Designing a nanobody against a PF09148 domain protein

The site on this PF09148 domain protein from Peptoniphilaceae poses a problem of mixed chemistry. Its strands and loops place hydrophobic side chains among polar and charged ones, so a binder must cover the former without stranding the latter away from water or a partner.

Target sequence: MAEKKTYTYDPEKVIVQIDGVYLTGFSDDAKITVEKNEDNVIPKVGVDGSVHYTINHDETAKAKLPLMSTSPHINFIMDLAASKKDFTFSMVDMNDNGRNIVCDECRIIKTPDYSRKKEAEGVEFEVFIPFAYNKSL

Starting nanobody: EVQLVESGGGLVQAGGSLRLSCAASGFTFSDYVMYWYRQAPGKQRVVVASISIFGTTIYSNSVKGRFTISRDNAKNTVYLQMNSLKPEDTAVYYCARISYYRRSSYWHWGQGTQVTVSS

In silico complex, binder last:
């Protein structure tokens, strides 16, 4: 019988810090993710039926941070969101093929809505990352 | 001035051991998560191990069970004990922390120490 290879995501191998504060208490209901906000290339169809490509230089991204509702950092993140302060965001993902990001001028752009059906689930914060793919490391 | 100075690298045969040290100065060492990274020839720098301010350790899959990160906050030093070394562990090893200065945050690296594992 052939052995199947499996890949396991371990949220405890992802080190997330905001202004040096180490975040803990991540939910395993969803993964910690970083997603680019814009496509790298924008195709357009001309009036003559030709296809043109524009390189999108927007290297911004968002990080989705699924915290347990019991995480000790909920108030810290809610305070950051209310203050609208920028901060340094860092993520070191030690899972296989994980990524590393350190970026200034990040902000909380989405906090979770309260929902009765999600009271027992993790709560998801979104962080805007202005230069996730553009620089250094 | 932040400084990170690695030492303890060298040439070792496969199956052998080395202990790396990283002496830190110029910042409050106990407030920072510390990292070990390595860069093999022709490859990008990748994370090997981390240790939190509370002493919690995390390892990449390639070194888990063979490497141990530790810290001594009284000596401002982070260590990497490397056992059961393999030729694929050959790399320059870097001690690192993240700078949290506003508008200029970045990785702060030491100069690195070469580890060469012969077969």
């Amino acid at each position: 019988m052939a052995e199947k290879k499996t890949y396991t995501y371990d949220p405890e191998k992802v080190i997330v810090q905001i202004d040096g504060v180490y975040l803990t208490g991540f939910s395993d209901d969803a993964k910690i993710t970083v997603e680019k906000n814009e496509d790298n290339v924008i195709p357009k169809v001309g009036v003559d039926g030709s296809v043109h490509y524009t390189i999108n230089h927007d290297e911004t991204a968002k990080a989705k941070l699924p915290l347990m509702s019991t995480s000790p950092h909920i108030n810290f993140i809610m305070d950051l969101a209310a203050s609208k302060k920028d901060f340094t965001f860092s993520m070191v993902d030690m899972n296989d093929n994980g990524r590393n990001i350190v970026c200034d001028e990040c902000r909380i752009i989405k906090t979770p809505d309260y929902s009765r059906k999600k009271e027992a689930e993790g709560v998801e914060f979104e962080v805007f990352i202005p230069f996730a793919y553009n620089k250094s490391l | 001035e932040v400084q990170l100075v690695e030492s303890g690298g060298g040439l070792v045969q496969a199956g052998g051991s080395l202990r790396l040290s990283c002496a830190a100065s110029g910042f409050t060492f106990s407030d920072y998560v510390m990292y070990w990274y390595r860069q093999a020839p022709g490859k990008q720098r990748v994370v090997v191990a981390s240790i939190s301010i509370f002493g919690t350790t995390i390892y990449s899959n390639s070194v888990k069970g063979r490497f141990t990160i530790s810290r001594d906050n009284a000596k401002n030093t982070v260590y990497l004990q490397m056992n059961s070394l393999k030729p694929e562990d050959t790399a320059v090893y870097y001690c690192a922390r993240i700078s949290y200065y506003r508008r200029s945050s970045y990785w702060h690296w030491g100069q690195g120490t070469q580890v060469t594992v012969s077969s």

Every structure, gain, loss and tie described here was computed rather than measured. Numbering is sequential along each chain, not an antibody scheme. All edits were to the nanobody, each mutant being built on the current lead, initially the starting design.

The first mutant carried I58L and R103N. I58 in CDR2 had rested on target K13, I15 and M94, while R103 in CDR3 paired with target D86 and E105. Predicted affinity decreased sharply. No reliable pose emerged, though losing a positive charge beside two acids was a plausible cause.

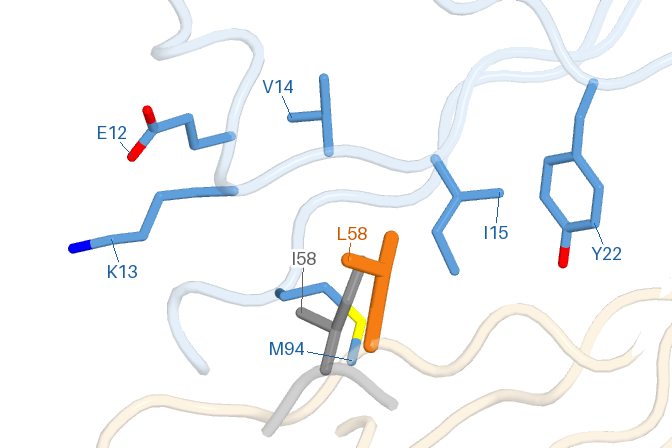
I58L near target K13, I15 and M94, with the old side chain gray, the new orange and target residues blue. Throughout, dashed lines are the polar contacts of just the one model drawn; the discussion ignores those that don't recur across predictions.

Next came S50Q, Y59L, S105R and W107V. S50 and Y59 had only grazed the target, S105 hydrogen-bonded to target T88 and D104, and W107 covered target V92, V102 and L137. The mutant scored far below the current lead and could not be placed confidently, leaving the cause unresolved.

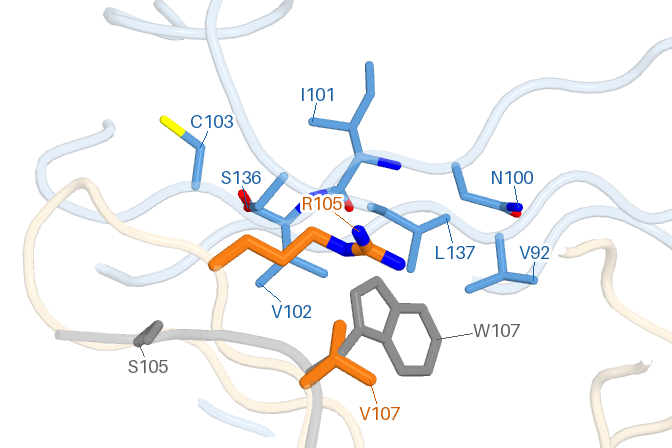
S105R and W107V overlaid on the earlier pose, near target V92, V102 and L137.

Y35W and Y100H replaced two tyrosines that hydrogen-bonded to target Q17, in CDR1 and CDR3 respectively. By the model, this mutant was much less likely to bind, with no dependable pose to explain why.

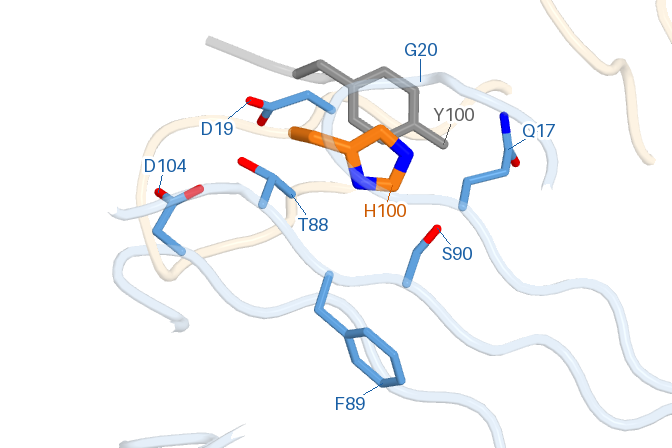
Y100H overlaid on the earlier pose, near target Q17 and S90.

Y100H was then paired with S104R, at a serine whose backbone bonded to target D104. Predicted affinity increased greatly, and this became the current lead. H100 hydrogen-bonded to target T88 and the G20 backbone, while R104 formed a salt bridge with target D104. The smaller ring probably suited this polar patch, and its acceptance here cast suspicion on Y35W in the preceding mutant.

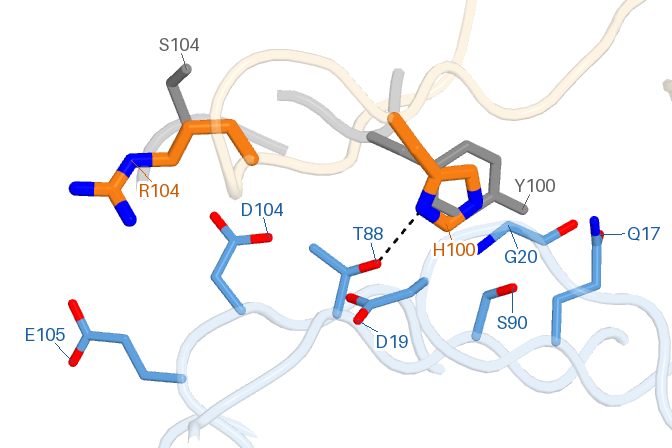
Y100H and S104R with target G20, T88 and D104.

F54W, I58D, I98H and H100T followed. F54 had no steady partner, I58 covered target I15 and M94, I98 touched target S90, and H100 occupied the polar patch. The result was a far poorer predicted binder, without a trustworthy pose. Making two hydrophobic contacts polar may have contributed.

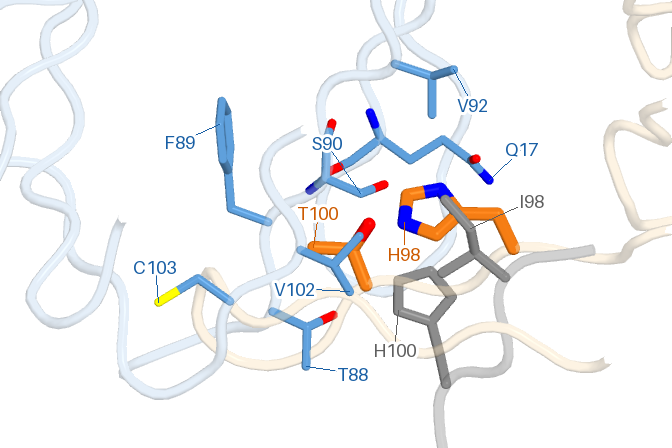
H100T and I98H overlaid on the earlier pose, near target T88 and S90.

Another mutant combined V33I, S52T, S105A and Y106E. V33 in CDR1 had touched target I15 and Y22, S105 bonded to target D104, and the other two made little contact. The modelled interface improved, and all four edits were carried forward. I33 additionally reached target Q17, T52 met target Y22, and A105 made backbone bonds to target D104 and K135. Slightly larger side chains at 33 and 52 may have filled spare room.

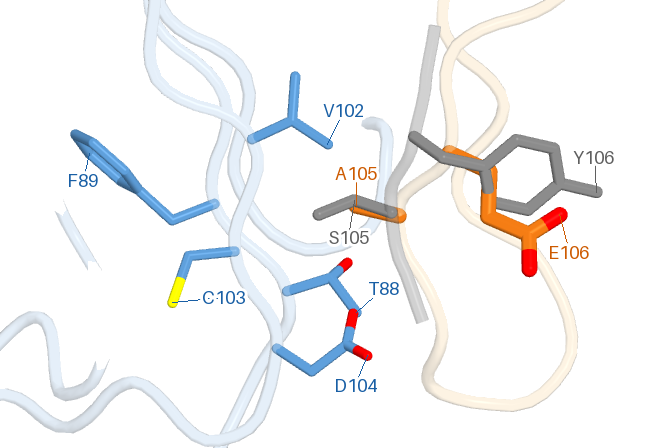
S105A and Y106E beside target T88, V102 and D104.

I58V, I98T, H100T and W107V shortened side chains whose target partners included M94, S90, G20 and V92, respectively. Predicted affinity decreased steeply. V58 kept its contacts, but T98 lost target S90, V107 lost target V92, and T100 merely skimmed the polar patch, suggesting insufficient reach.

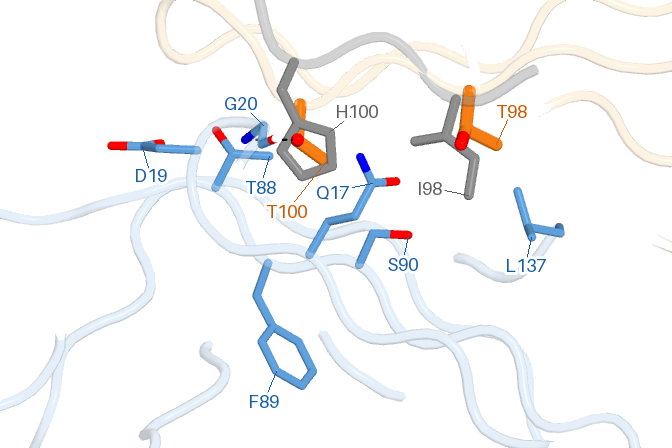
H100T and I98T near target Q17, T88 and S90.

T52S and H100Y restored two original residues, replacing the threonine on target Y22 and the histidine bonded to target G20, T88 and S90. The modelled interface deteriorated markedly. S52 lost its contact, and Y100 bonded to target Q17 and S90 but not G20 or T88. Histidine seemed the better fit, although the threonine's methyl group may also have mattered.

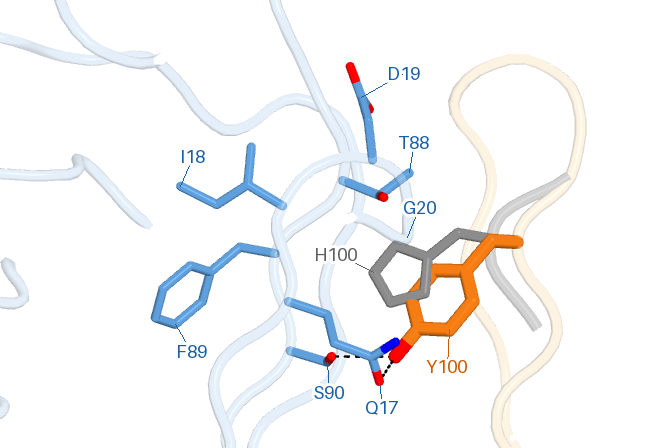
H100Y among target Q17, G20, T88 and S90.

I33T, Y35R, H100Q and R103G altered both CDR1 contacts with target I15, the histidine's bonds and the salt bridge to target D86. This mutant scored far below the current lead. Its pose was uncertain, but arginine would probably sit poorly against hydrophobic target I15 and V92.

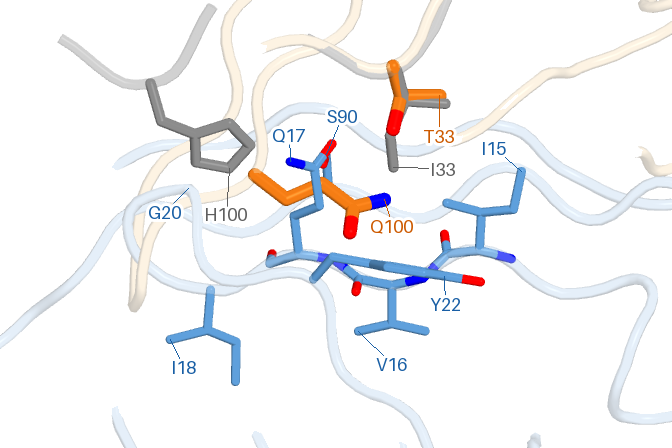
H100Q and I33T overlaid on the earlier pose, near target I15, Q17 and Y22.

I33S, S50V, T52Y and I58Q reworked the surface facing target I15, Y22 and M94. Binding became much less likely, by the model, and no convincing pose was found. Exchanging two isoleucines for polar residues may have removed useful hydrophobic cover.

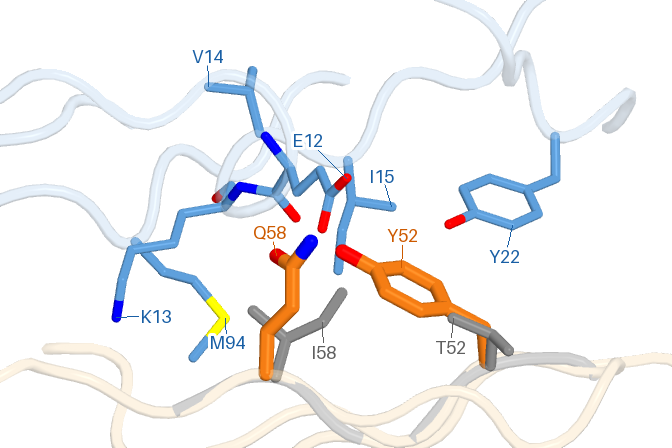
I58Q and T52Y overlaid on the earlier pose, near target I15, Y22 and M94.

Y35F, I58M, R103N and A105D came together. Y35 and I58 had shared target I15, R103 paired with target D86, and A105 adjoined target D104. Predicted affinity decreased greatly. With no reliable pose, repulsion between the new aspartate and that acidic region remained conjecture.

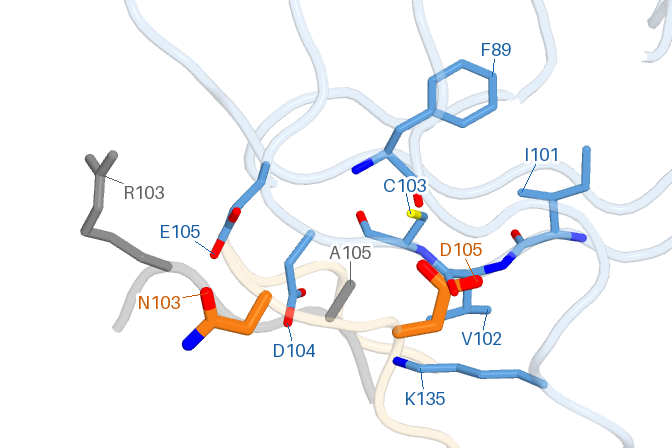
A105D and R103N overlaid on the earlier pose, near target D104 and E105.

The next edits were D31G, F54A, I58L and R103G. D31 had no steady contact, while F54, I58 and R103 met target Y22, K13 and D86, respectively. This was a much poorer predicted binder. All three contacts disappeared, though L58 still touched target I15 and M94, so the penalty may have been shared.

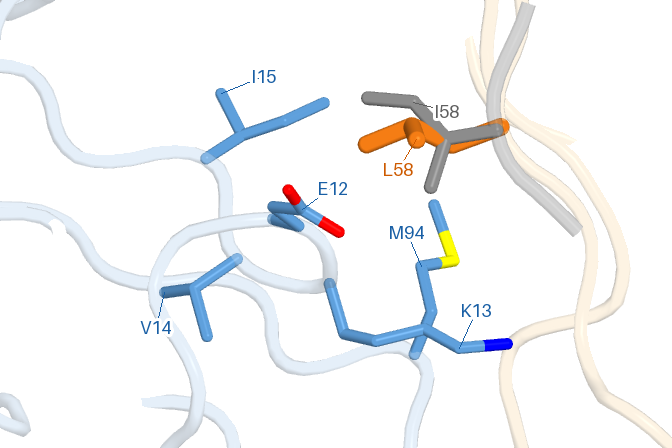
I58L beside target K13, I15 and M94.

A105H and W107L changed the alanine against target T88 and the tryptophan spanning target V92, V102 and L137. The modelled interface deteriorated severely. H105 hydrogen-bonded to target D104, but the alanine's backbone bonds were gone, L107 reached only target L137, and framework Y37 lost target N100. Leucine probably could not replace the broad indole ring, and bulk at 105 may have displaced the loop.

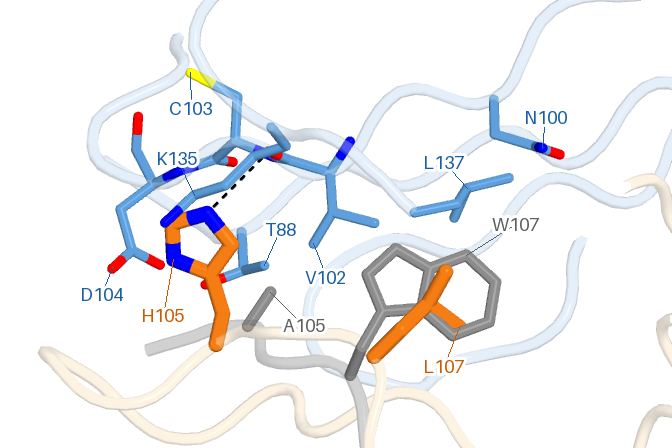
A105H and W107L with target T88, D104 and L137.

Y59R and I98N replaced a tyrosine whose backbone bonded to target K13 and an isoleucine lying on target S90 and V102. The mutant scored far below the current lead, with no credible pose. Positive charge near the lysine or polarity against the valine could have been responsible.

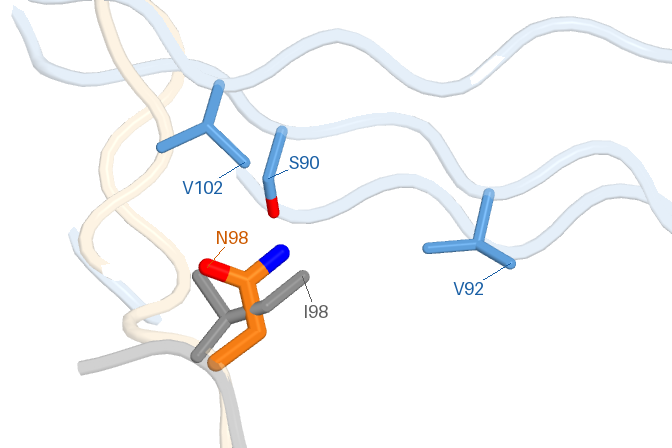
I98N overlaid on the earlier pose, near target S90, V92 and V102.

T52V, I58D, Y59W and H100S changed residues touching target Y22, K13, I15 and the polar patch. Predicted affinity decreased. V52 and W59 kept their predecessors' contacts, D58 formed a salt bridge with target K13 but left I15, and S100 retained only the bond to target T88. The new ion pair apparently did not repay those losses.

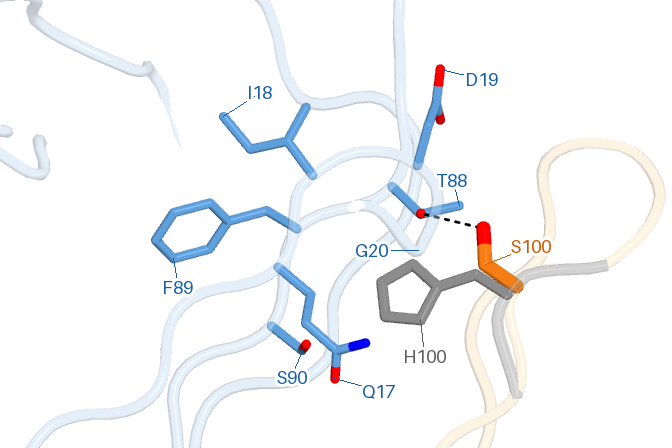
H100S near target G20, T88 and S90.

R103K and R104S exchanged one arginine paired with target D86 and another that by now only brushed target T88 and D104. Predicted affinity was essentially unchanged, and the current lead stayed. K103 preserved the salt bridge and S104 made little contact, suggesting that either cation served at 103 and that R104 was dispensable here.

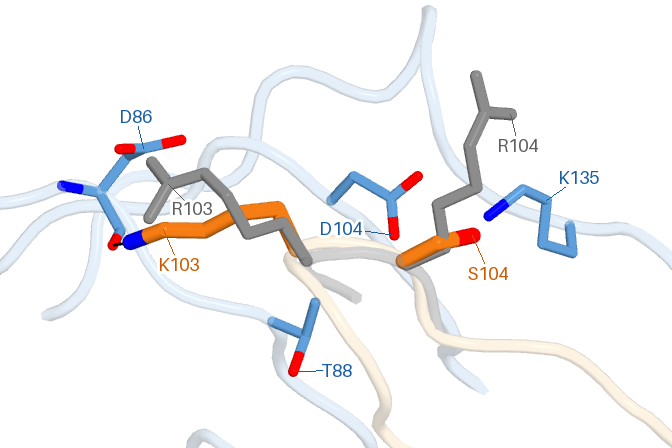
R103K and R104S beside target D86 and D104.

F54G and E106P replaced the ring against target Y22 and a glutamate grazing target V102. By the model, the mutant was far less likely to bind. P106 settled against target V102, but G54 had no steady partner. Lost aromatic packing or altered backbone flexibility could explain the result.

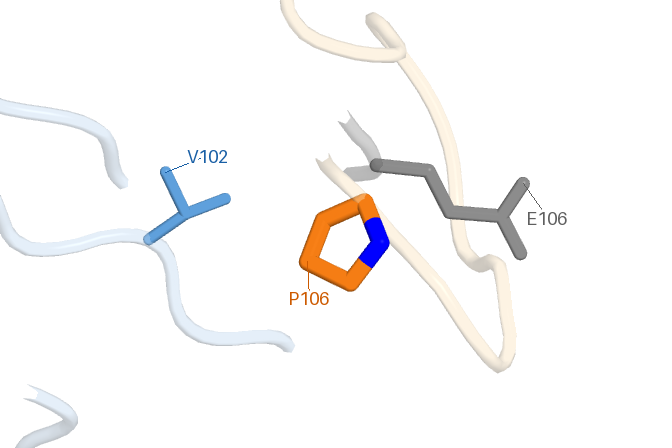
E106P next to target V102.

I33W and T52R enlarged two residues touching target Y22, with I33 also meeting target I15 and Q17. The modelled interface deteriorated. W33 gained a backbone bond to target Y22 but lost Q17, and neither R52 nor F54 held that tyrosine, perhaps through crowding.

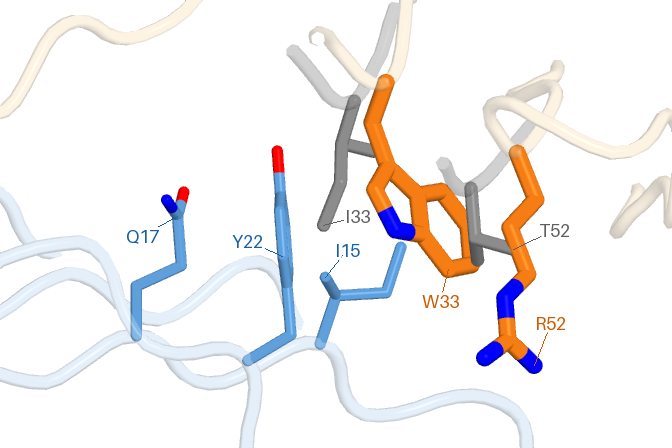
I33W and T52R with target I15, Q17 and Y22.

The best design overall was the sixth mutant, a far better predicted binder than the start, with a confidently modelled interface. It carried V33I, S52T, Y100H, S104R, S105A and Y106E.

Final sequence: EVQLVESGGGLVQAGGSLRLSCAASGFTFSDYIMYWYRQAPGKQRVVVASITIFGTTIYSNSVKGRFTISRDNAKNTVYLQMNSLKPEDTAVYYCARISHYRRRAEWHWGQGTQVTVSS

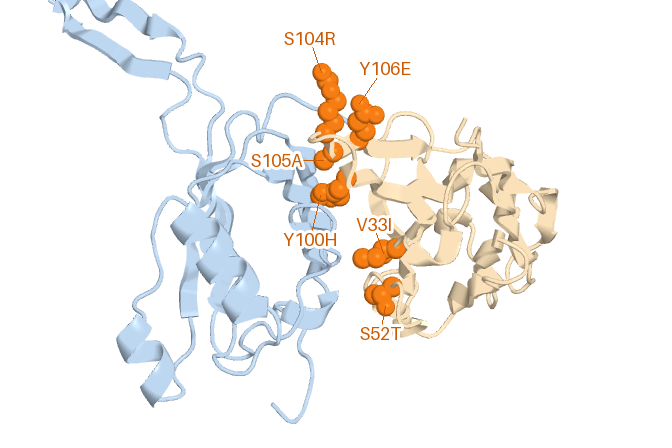
The final complex, with the target pale blue, the binder pale orange and side chains differing from the start as orange spheres.

Because edits always came in groups, the preferences at single positions are inferences. The predictions favored histidine at binder position 100, bonding to target G20, T88 and S90, and arginine or lysine at 103, facing target D86. They favored a small residue at 105, with its backbone bonded to target D104. Hydrophobic cover came from binder I33, Y35 and I58 around target I15, from I98 and W107 over target V102, and from T52 and F54 against target Y22, supported by framework Y37, V47 and N61. The changes to avoid, by these predictions, were shrinking binder F54 or W107, making those isoleucines polar, removing the charge at 103, and adding much bulk at 35, 52 or 105.